# Interface replacements in a minibinder against an RloB-like protein

The starting design was a helical, 73-residue minibinder set against an RloB-like protein from Bacteroidota.

Target sequence: MRTKRNTPKRKPRYAFIVEGECEFWYIQMLKRNERSLRVDLKPEIPQKKKLKDQFKKVIESSKEYDKVFWLLDFDVLIKESREVKKGAKTPIQSLKEYIQKISSKYDNVEVIINNPCIEFWILLHFERTGKFFNNCENAIKQLKKHLPDYEKTQKYYTKQNNDIYKKLKPHLDVAIGNSNRVNDFDFNNPENGTCQMHSIFETKSIKDGLEK

Starting binder sequence: VTAEQAENSILSVRLNLLRRDRRFYPPRVVRPFFLAALAGRPPPRPSPGAAAQARYNRLRRLVRRALRRLRRR

Predicted starting complex, target first:
């Protein structure tokens, strides 16, 4: 599938298919603060949150948007994979199949893994680390050493004049570098911190609009 | 090293290369490098040219890393 590049110039549209409200608010605040962006960022939380339904939404969105980012918290996938009946296909097994299809058939889709969760990306603004946190709560405990008032609430994330993106922006270049150092994911060894959020900011149209 | 572990490593190397190079690497490109490394044999020879040599070097590096991680298990 391809985008139409010969149409009259319009602002490209990038979908962000996300699992939770924190990711949704983060992308909204990115959009609010980066006023010079020449791309329209559209975060969406699928109504149906099972991995299969997220994948369907991603593929549907790939036909409508110029680019789709699929943001996944790996701690959720690990937990759900432990909970399936013995012998049943786990969410992690399904994800491998979806990633193979995406890599071969959907060149405008990019999967962004955070292990354990988006708070690891936030932590990388303040620390260079590849530490494994076995759940998001432990990553949040470490994050609170830098942001003592951190909360997973709309009030905290979208606070006027001091939203989550604005708080983090002075450290963004550091976070991009730190995320790059833990970019590689290994399906044999998911017990390493992984963050791929830097890829969003290294996307040309987004990168070009960040210079304020 | 089990067949599942090998295929997981090959998939991981392919995806890490896609992210670093922004280029699709099919399994037929990556699997021979991984299998050669597992057997302690030289990797397949690169095509001539600077671009091919650069791709060869990145592939070789990521395969070595993936294999090292497996051997720690």
């Amino acid at each position: 599938m391809r985008t139409k590049r010969n149409t009259p110039k319009r602002k490209p549209r990038y979908a962000f298919i996300v699992e939770g409200e924190c990711e949704f608010w983060y992308i909204q605040m990115l959009k609010r603060n980066e006023r010079s962006l020449r791309v329209d960022l559209k975060p969406e939380i699928p109504q149906k949150k099972k991995l299969k339904d997220q994948f369907k939404k991603v593929i549907e969105s790939s036909k409508e948007y110029d680019k789709v980012f699929w943001l996944l918290d790996f701690d959720v996938l690990i937990k759900e994979s432990r909970e399936v009946k013995k012998g049943a296909k786990t969410p992690i097994q399904s994800l491998k199949e979806y990633i193979q299809k995406i890599s071969s058939k959907y060149d405008n889709v990019e999967v962004i893994i955070n292990n354990p969760c988006i708070e690891f990306w936030i932590l990388l603004h303040f620390e260079r680390t590849g530490k494994f946190f076995n759940n998001c709560e432990n990553a949040i405990k470490q994050l609170k050493k830098h942001l003592p008032d951190y909360e997973k609430t709309q009030k905290y994330y979208t606070k006027q004049n001091n939203d989550i993106y604005k708080k983090l922006k002075p450290h963004l270049d550091v976070a991009i570098g730190n995320s790059n150092r833990v970019n590689d994911f290994d399906f044999n060894n998911p017990e390493n911190g992984t963050c791929q959020m830097h890829s969003i900011f290294e996307t040309k149209s987004i990168k070009d609009g960040l210079e304020k | 090293v089990t067949a599942e572990q090998a295929e997981n490593s090959i998939l991981s190397v392919r995806l890490n290369l896609l992210r670093r190079d922004r280029r699709f690497y099919p399994p037929r490109v990556v699997r021979p490098f991984f299998l050669a490394a597992l057997a302690g044999r030289p990797p397949p020879r690169p095509s001539p040219g600077a671009a091919a040599q650069a791709r060869y070097n990145r592939l070789r590096r990521l395969v070595r890393r993936a294999l090292r991680r497996l051997r720690r298990r």

The binder's first helix lay between a target helix bearing Lys96, Ile99 and Gln100 and a target loop spanning Asn183 to Asn189. Its second helix reached target Ser103 and Glu110, while its fourth helix and tail flanked the loop. All structures and binding outcomes here were predicted by computation, not measured.

## 1. Leu11Asp/Ser12Asn/Arg73Gln

Binder Leu11 rested against target Lys96, Gln100 and Phe187, while Ser12 and Arg73 hydrogen-bonded to the target backbone at Phe187 and Asn188, respectively. In silico, the variant's affinity declined relative to the starting design. No reliable pose emerged. Burying a carboxylate in place of leucine may have been costly, but the three effects could not be separated.

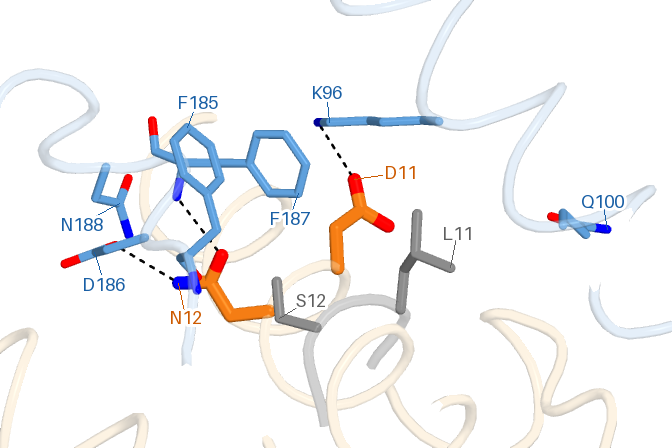
Leu11Asp and Ser12Asn near target Lys96, Gln100 and Phe187, with old side chains gray, new ones orange and target residues blue. The close-ups each come from a single predicted structure, whose polar contacts are dashed; only those that persist from model to model count as bonds in the text.

## 2. Leu18Phe/Leu70Val

Binder Leu18 grazed target Ser103, and binder Leu70 leaned on target Asn188. There was reason to expect weaker binding from this pair. The variant could not be placed with confidence, so crowding by phenylalanine and valine's shorter reach remained only possible explanations.

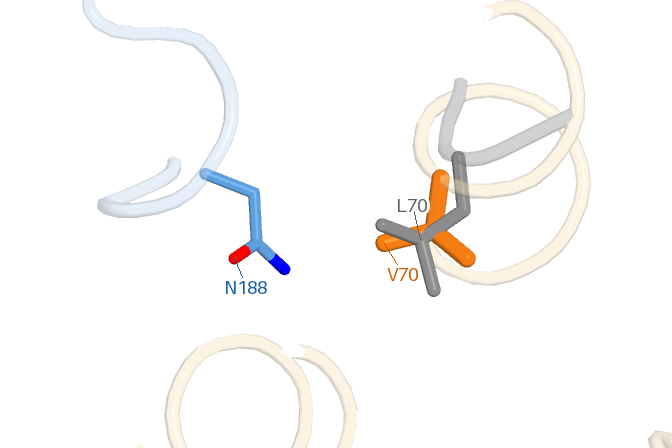
Leu70Val beside target Asn188.

## 3. Phe24Thr

Phe24, in the binder's second helix, lay against target Ser103 and Ser104. Following Phe24Thr, the binder was predicted to bind more tightly, and it became the best design so far.

Thr24 made no lasting target contact, but the pose shifted. Binder Leu11 and Leu15 gained packing against target Ile99 and Val111, respectively, and binder Arg14 hydrogen-bonded to target Gln100, although salt bridges from binder Arg19 and Arg20 were lost. Removing a bulky ring from a polar surface may have let the first helix settle onto hydrophobic residues.

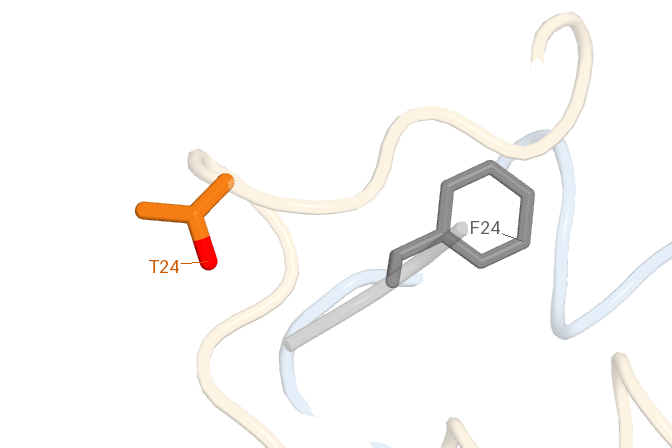
Phe24Thr, with the old binder laid onto the new pose and no target residue close enough to draw.

## 4. Arg19Ser

Binder Arg19 touched target Glu110, Ile112 and Ser199 and hydrogen-bonded to target Asn183, Gln196 and the Val111 backbone. The modelled interface was likely about as good as that of the best design so far, which was retained. Ser19 touched target Gln196 and bonded through its backbone to target Ser199. New contacts from binder Asn16 and Leu18 may have offset the loss of arginine's reach.

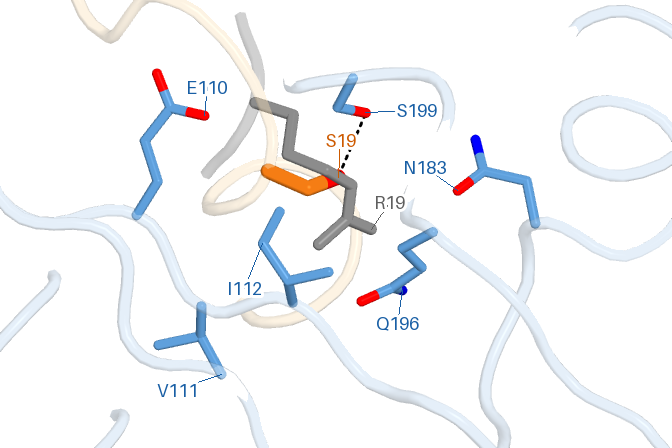
Arg19Ser among target Glu110, Val111, Gln196 and Ser199.

## 5. Asn8Ser

Asn8, in the binder's first helix, hydrogen-bonded to target Lys96 and Asn188 and sat against target Phe187. Computed affinity fell far below that of the best design so far, and no dependable pose was found. Serine was probably too short to bridge the target's helix and loop, a link that appeared important in this version of the binder.

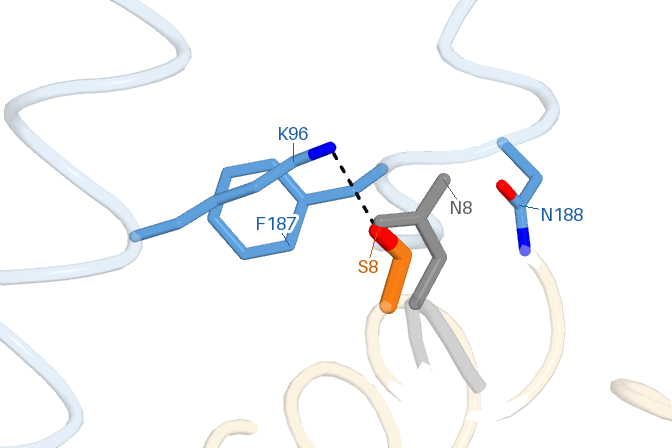
Asn8Ser near target Lys96, Phe187 and Asn188.

## 6. Asn8Ser/Ser12Asp

This variant changed the bridging Asn8 together with binder Ser12, which hydrogen-bonded to the backbone of target Phe187. Binding was expected to be much weaker, and the pose was unresolved. Aspartate cannot ordinarily donate a hydrogen bond as serine does, but Asn8Ser alone had already caused a large drop, leaving the role of Asp12 unknown.

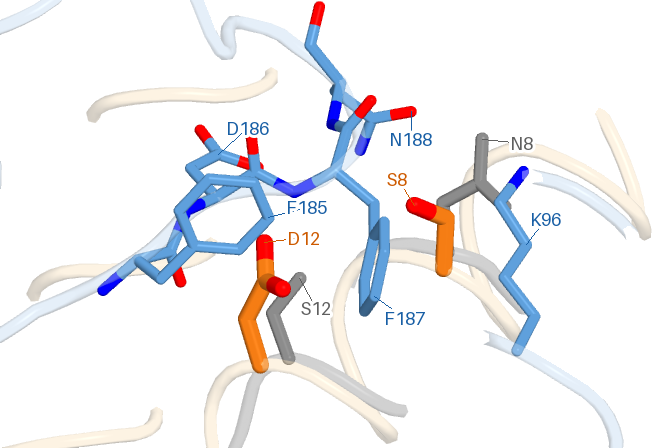
Asn8Ser/Ser12Asp laid onto the earlier design's pose, near target Lys96, Asp186, Phe187 and Asn188.

## 7. Glu4Lys/Leu11Ser/Leu18Ala

Binder Glu4 only brushed target Asn188. Binder Leu11 nestled among target Lys96, Ile99, Gln100 and Phe187, and binder Leu18 met target Ile102 and Ser103. With these replacements, the binder was predicted to bind far less tightly. No convincing complex formed. Shrinking both leucines plausibly removed hydrophobic packing, though the charge reversal may also have contributed.

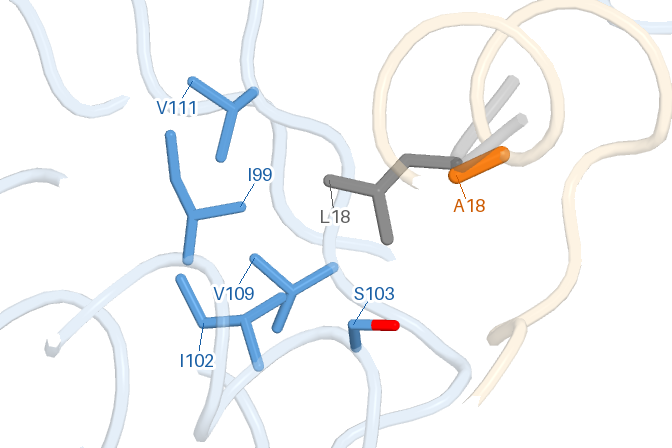
Leu18Ala laid onto the earlier design's pose, near target Ile99, Ile102 and Ser103.

## 8. Gln5Asn/Ser9Tyr

Both binder residues hydrogen-bonded to target Asn188, Gln5 through its backbone. The predicted interface was likely much worse than that of the best design so far. No trustworthy pose showed why, although tyrosine may have been too bulky so near the target loop.

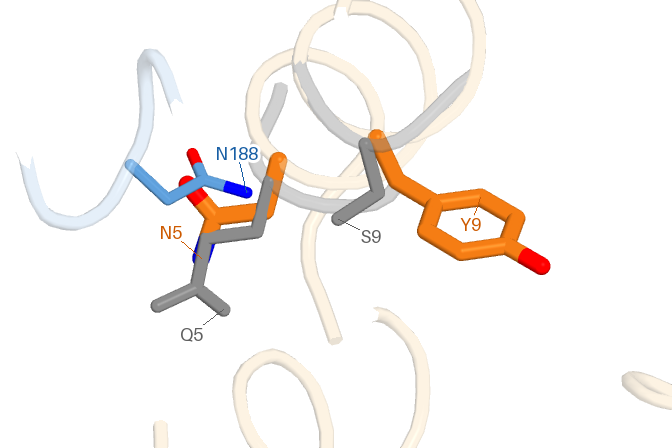
Gln5Asn/Ser9Tyr beside target Asn188.

## 9. Ser9Gln

Here binder Ser9, a hydrogen-bond partner of target Asn188, was replaced alone. In silico, affinity was on par with the best design so far, and the replacement was not kept. Gln9 preserved the bond and also lay against target Asn188, suggesting room for a flexible polar side chain. Elsewhere, binder Asn16 gained contacts while binder Arg14 and Leu18 lost some.

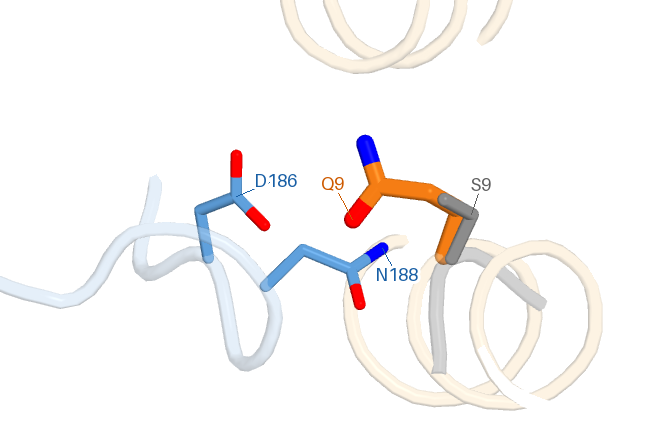
Ser9Gln near target Asp186 and Asn188.

## 10. Arg14Asn/Arg69Val

Binder Arg14 hydrogen-bonded to target Gln100, Ser103 and Ser104, and Arg69, in the binder's fourth helix, formed salt bridges with target Asp184 and Asp186. There was reason to expect stronger binding, and both replacements were carried forward.

Asn14 only skimmed target Ser103, while Val69 rested on target Asp186, Asn188 and Asn189. Binder Ser12, Asn16 and Arg65 gained contacts, and binder Arg19 lost some. With so much polar bonding given up, the contacts did not readily explain the improvement.

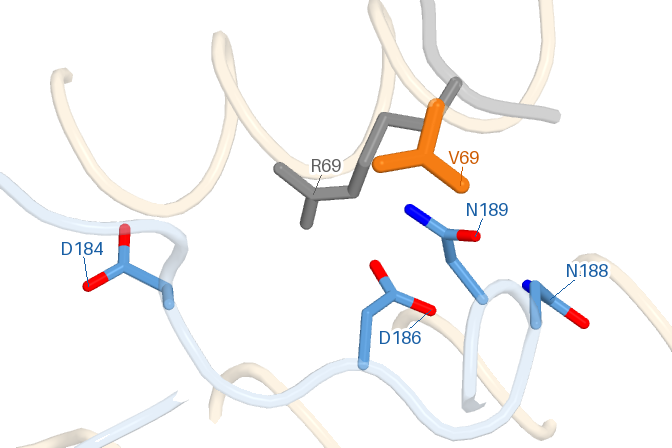
Arg69Val near target Asp184, Asp186, Asn188 and Asn189.

## 11. Asn14Tyr/Pro27Leu/Val69Arg

Binder Asn14 lightly touched target Ser103, which also met Pro27 of the binder's third helix, and binder Val69 lay on the target loop. Following these replacements, the binder was predicted to bind more tightly and became the best design so far.

Tyr14 covered target Ile99 and Ser103. Leu27 contacted both, along with target Gln100, and its backbone hydrogen-bonded to Ser103. Arg69 regained its salt bridges to target Asp184 and Asp186. Better burial of the target helix and restored charge pairing could each have helped, but neither was tested alone.

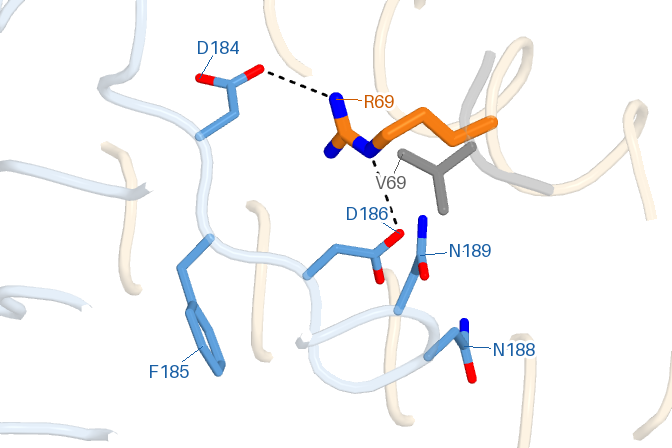
Val69Arg beside the target loop, including Asp184 and Asp186.

## 12. Arg73Leu

The binder's terminal Arg73 hydrogen-bonded to the backbone of target Asn188 and lay along that residue and Asn189. The computed interface was likely far worse than that of the best design so far. Leu73 made only glancing contacts, and binder Leu11, Leu15 and Leu18 each lost some packing. Leucine's side chain cannot hydrogen-bond, which probably released the tail from the loop.

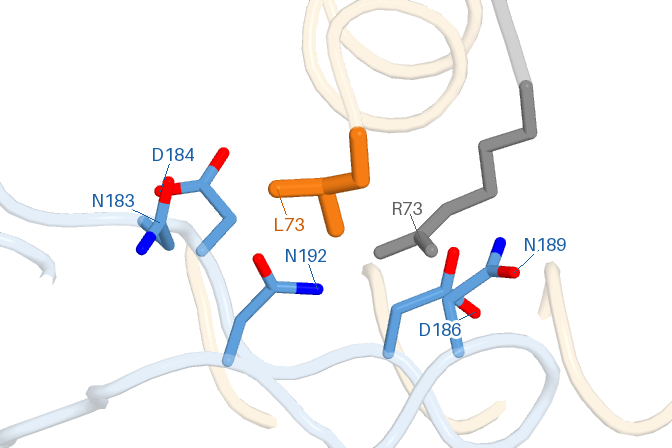
Arg73Leu, with the old binder laid onto the new pose, near target Asp184, Asn189 and Asn192.

## 13. Leu27Phe

Binder Leu27 fitted against target Ile99, Gln100 and Ser103. In silico, affinity declined sharply relative to the best design so far. Phe27 touched only target Gln100, and the salt bridge from binder Arg65 to target Asp184 disappeared. The rigid ring probably fitted this site less well than leucine, despite being hydrophobic too.

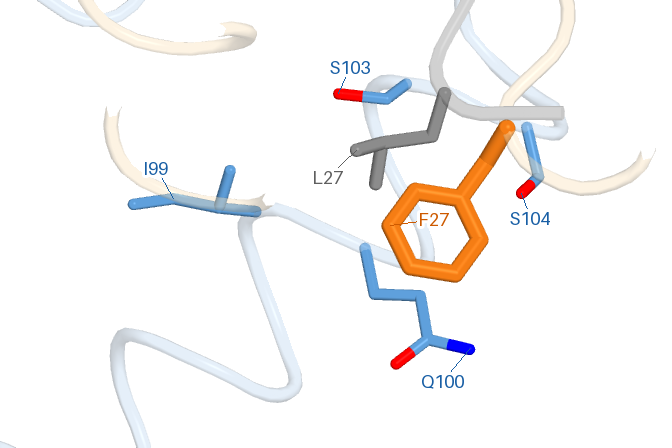
Leu27Phe near target Ile99, Gln100, Ser103 and Ser104.

## 14. Asn8Ser/Arg65Ala

Binder Asn8 still linked target Lys96 and Asn188, and binder Arg65 paired with target Asp184. Binding was expected to be neither stronger nor weaker, and the variant was not carried forward.

Ser8 kept only the bond to target Lys96. Ala65 had no stable contact, but binder Arg61 took over the salt bridge. The cost of Asn8Ser thus seemed to depend on context, perhaps because packing acquired since the earlier variants now steadied the pose.

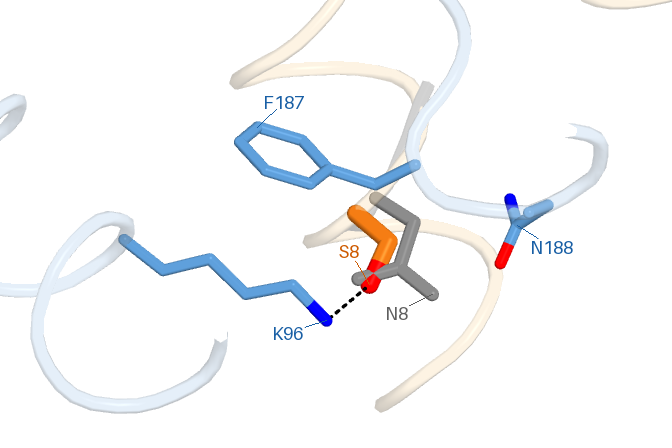
Asn8Ser beside target Lys96, Phe187 and Asn188.

## 15. Tyr14Leu/Asn16Leu

Binder Tyr14 lay over target Ile99 and Ser103, while binder Asn16 hydrogen-bonded with target Asn183, Gln196 and the Phe185 backbone. With both replaced, the binder was predicted to bind far less tightly, and its placement was uncertain. Leucine could not supply asparagine's side-chain hydrogen bonds, a plausible cause, though losing the tyrosine ring may also have mattered.

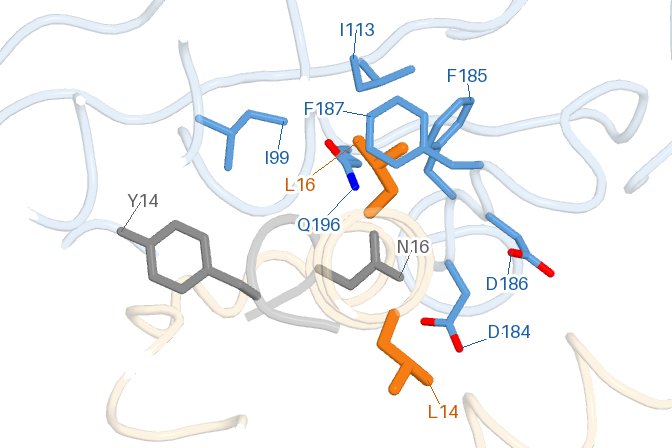
Tyr14Leu/Asn16Leu laid onto the earlier design's pose, near target Ile99, Phe185 and Gln196.

## What the predictions favored

Variant 11 was the best overall, with a confidently modelled interface and predicted binding far better than the start. Its net replacements were Arg14Tyr/Phe24Thr/Pro27Leu.

Final binder sequence: VTAEQAENSILSVYLNLLRRDRRTYPLRVVRPFFLAALAGRPPPRPSPGAAAQARYNRLRRLVRRALRRLRRR

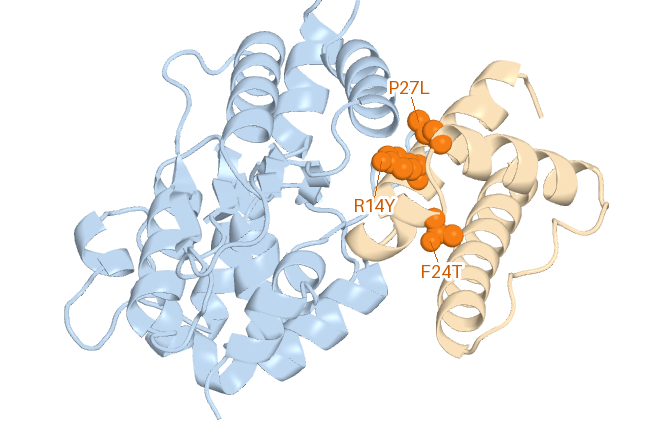
The final complex, with the target pale blue, the binder pale orange and side chains that differ from the start as orange spheres.

The predictions favored hydrophobic cover for the target surface around Ile99 and Phe187, supplied by binder Leu11, Tyr14, Leu15 and Leu27. Along the target loop, they favored hydrogen-bonding side chains at binder positions 8, 9, 12 and 16, and arginine at 73. Binder arginines also paired with target Asp184 and Asp186, though neither Arg65 nor Arg69 appeared indispensable, and position 19 tolerated serine.

The clearest things to avoid were phenylalanine at binder position 24 or 27 and leucine at 73, while serine at 8 was risky depending on context. Combined replacements also argued, less directly, against a polar residue at 11, a bulky ring at 9 and a nonpolar residue at 16.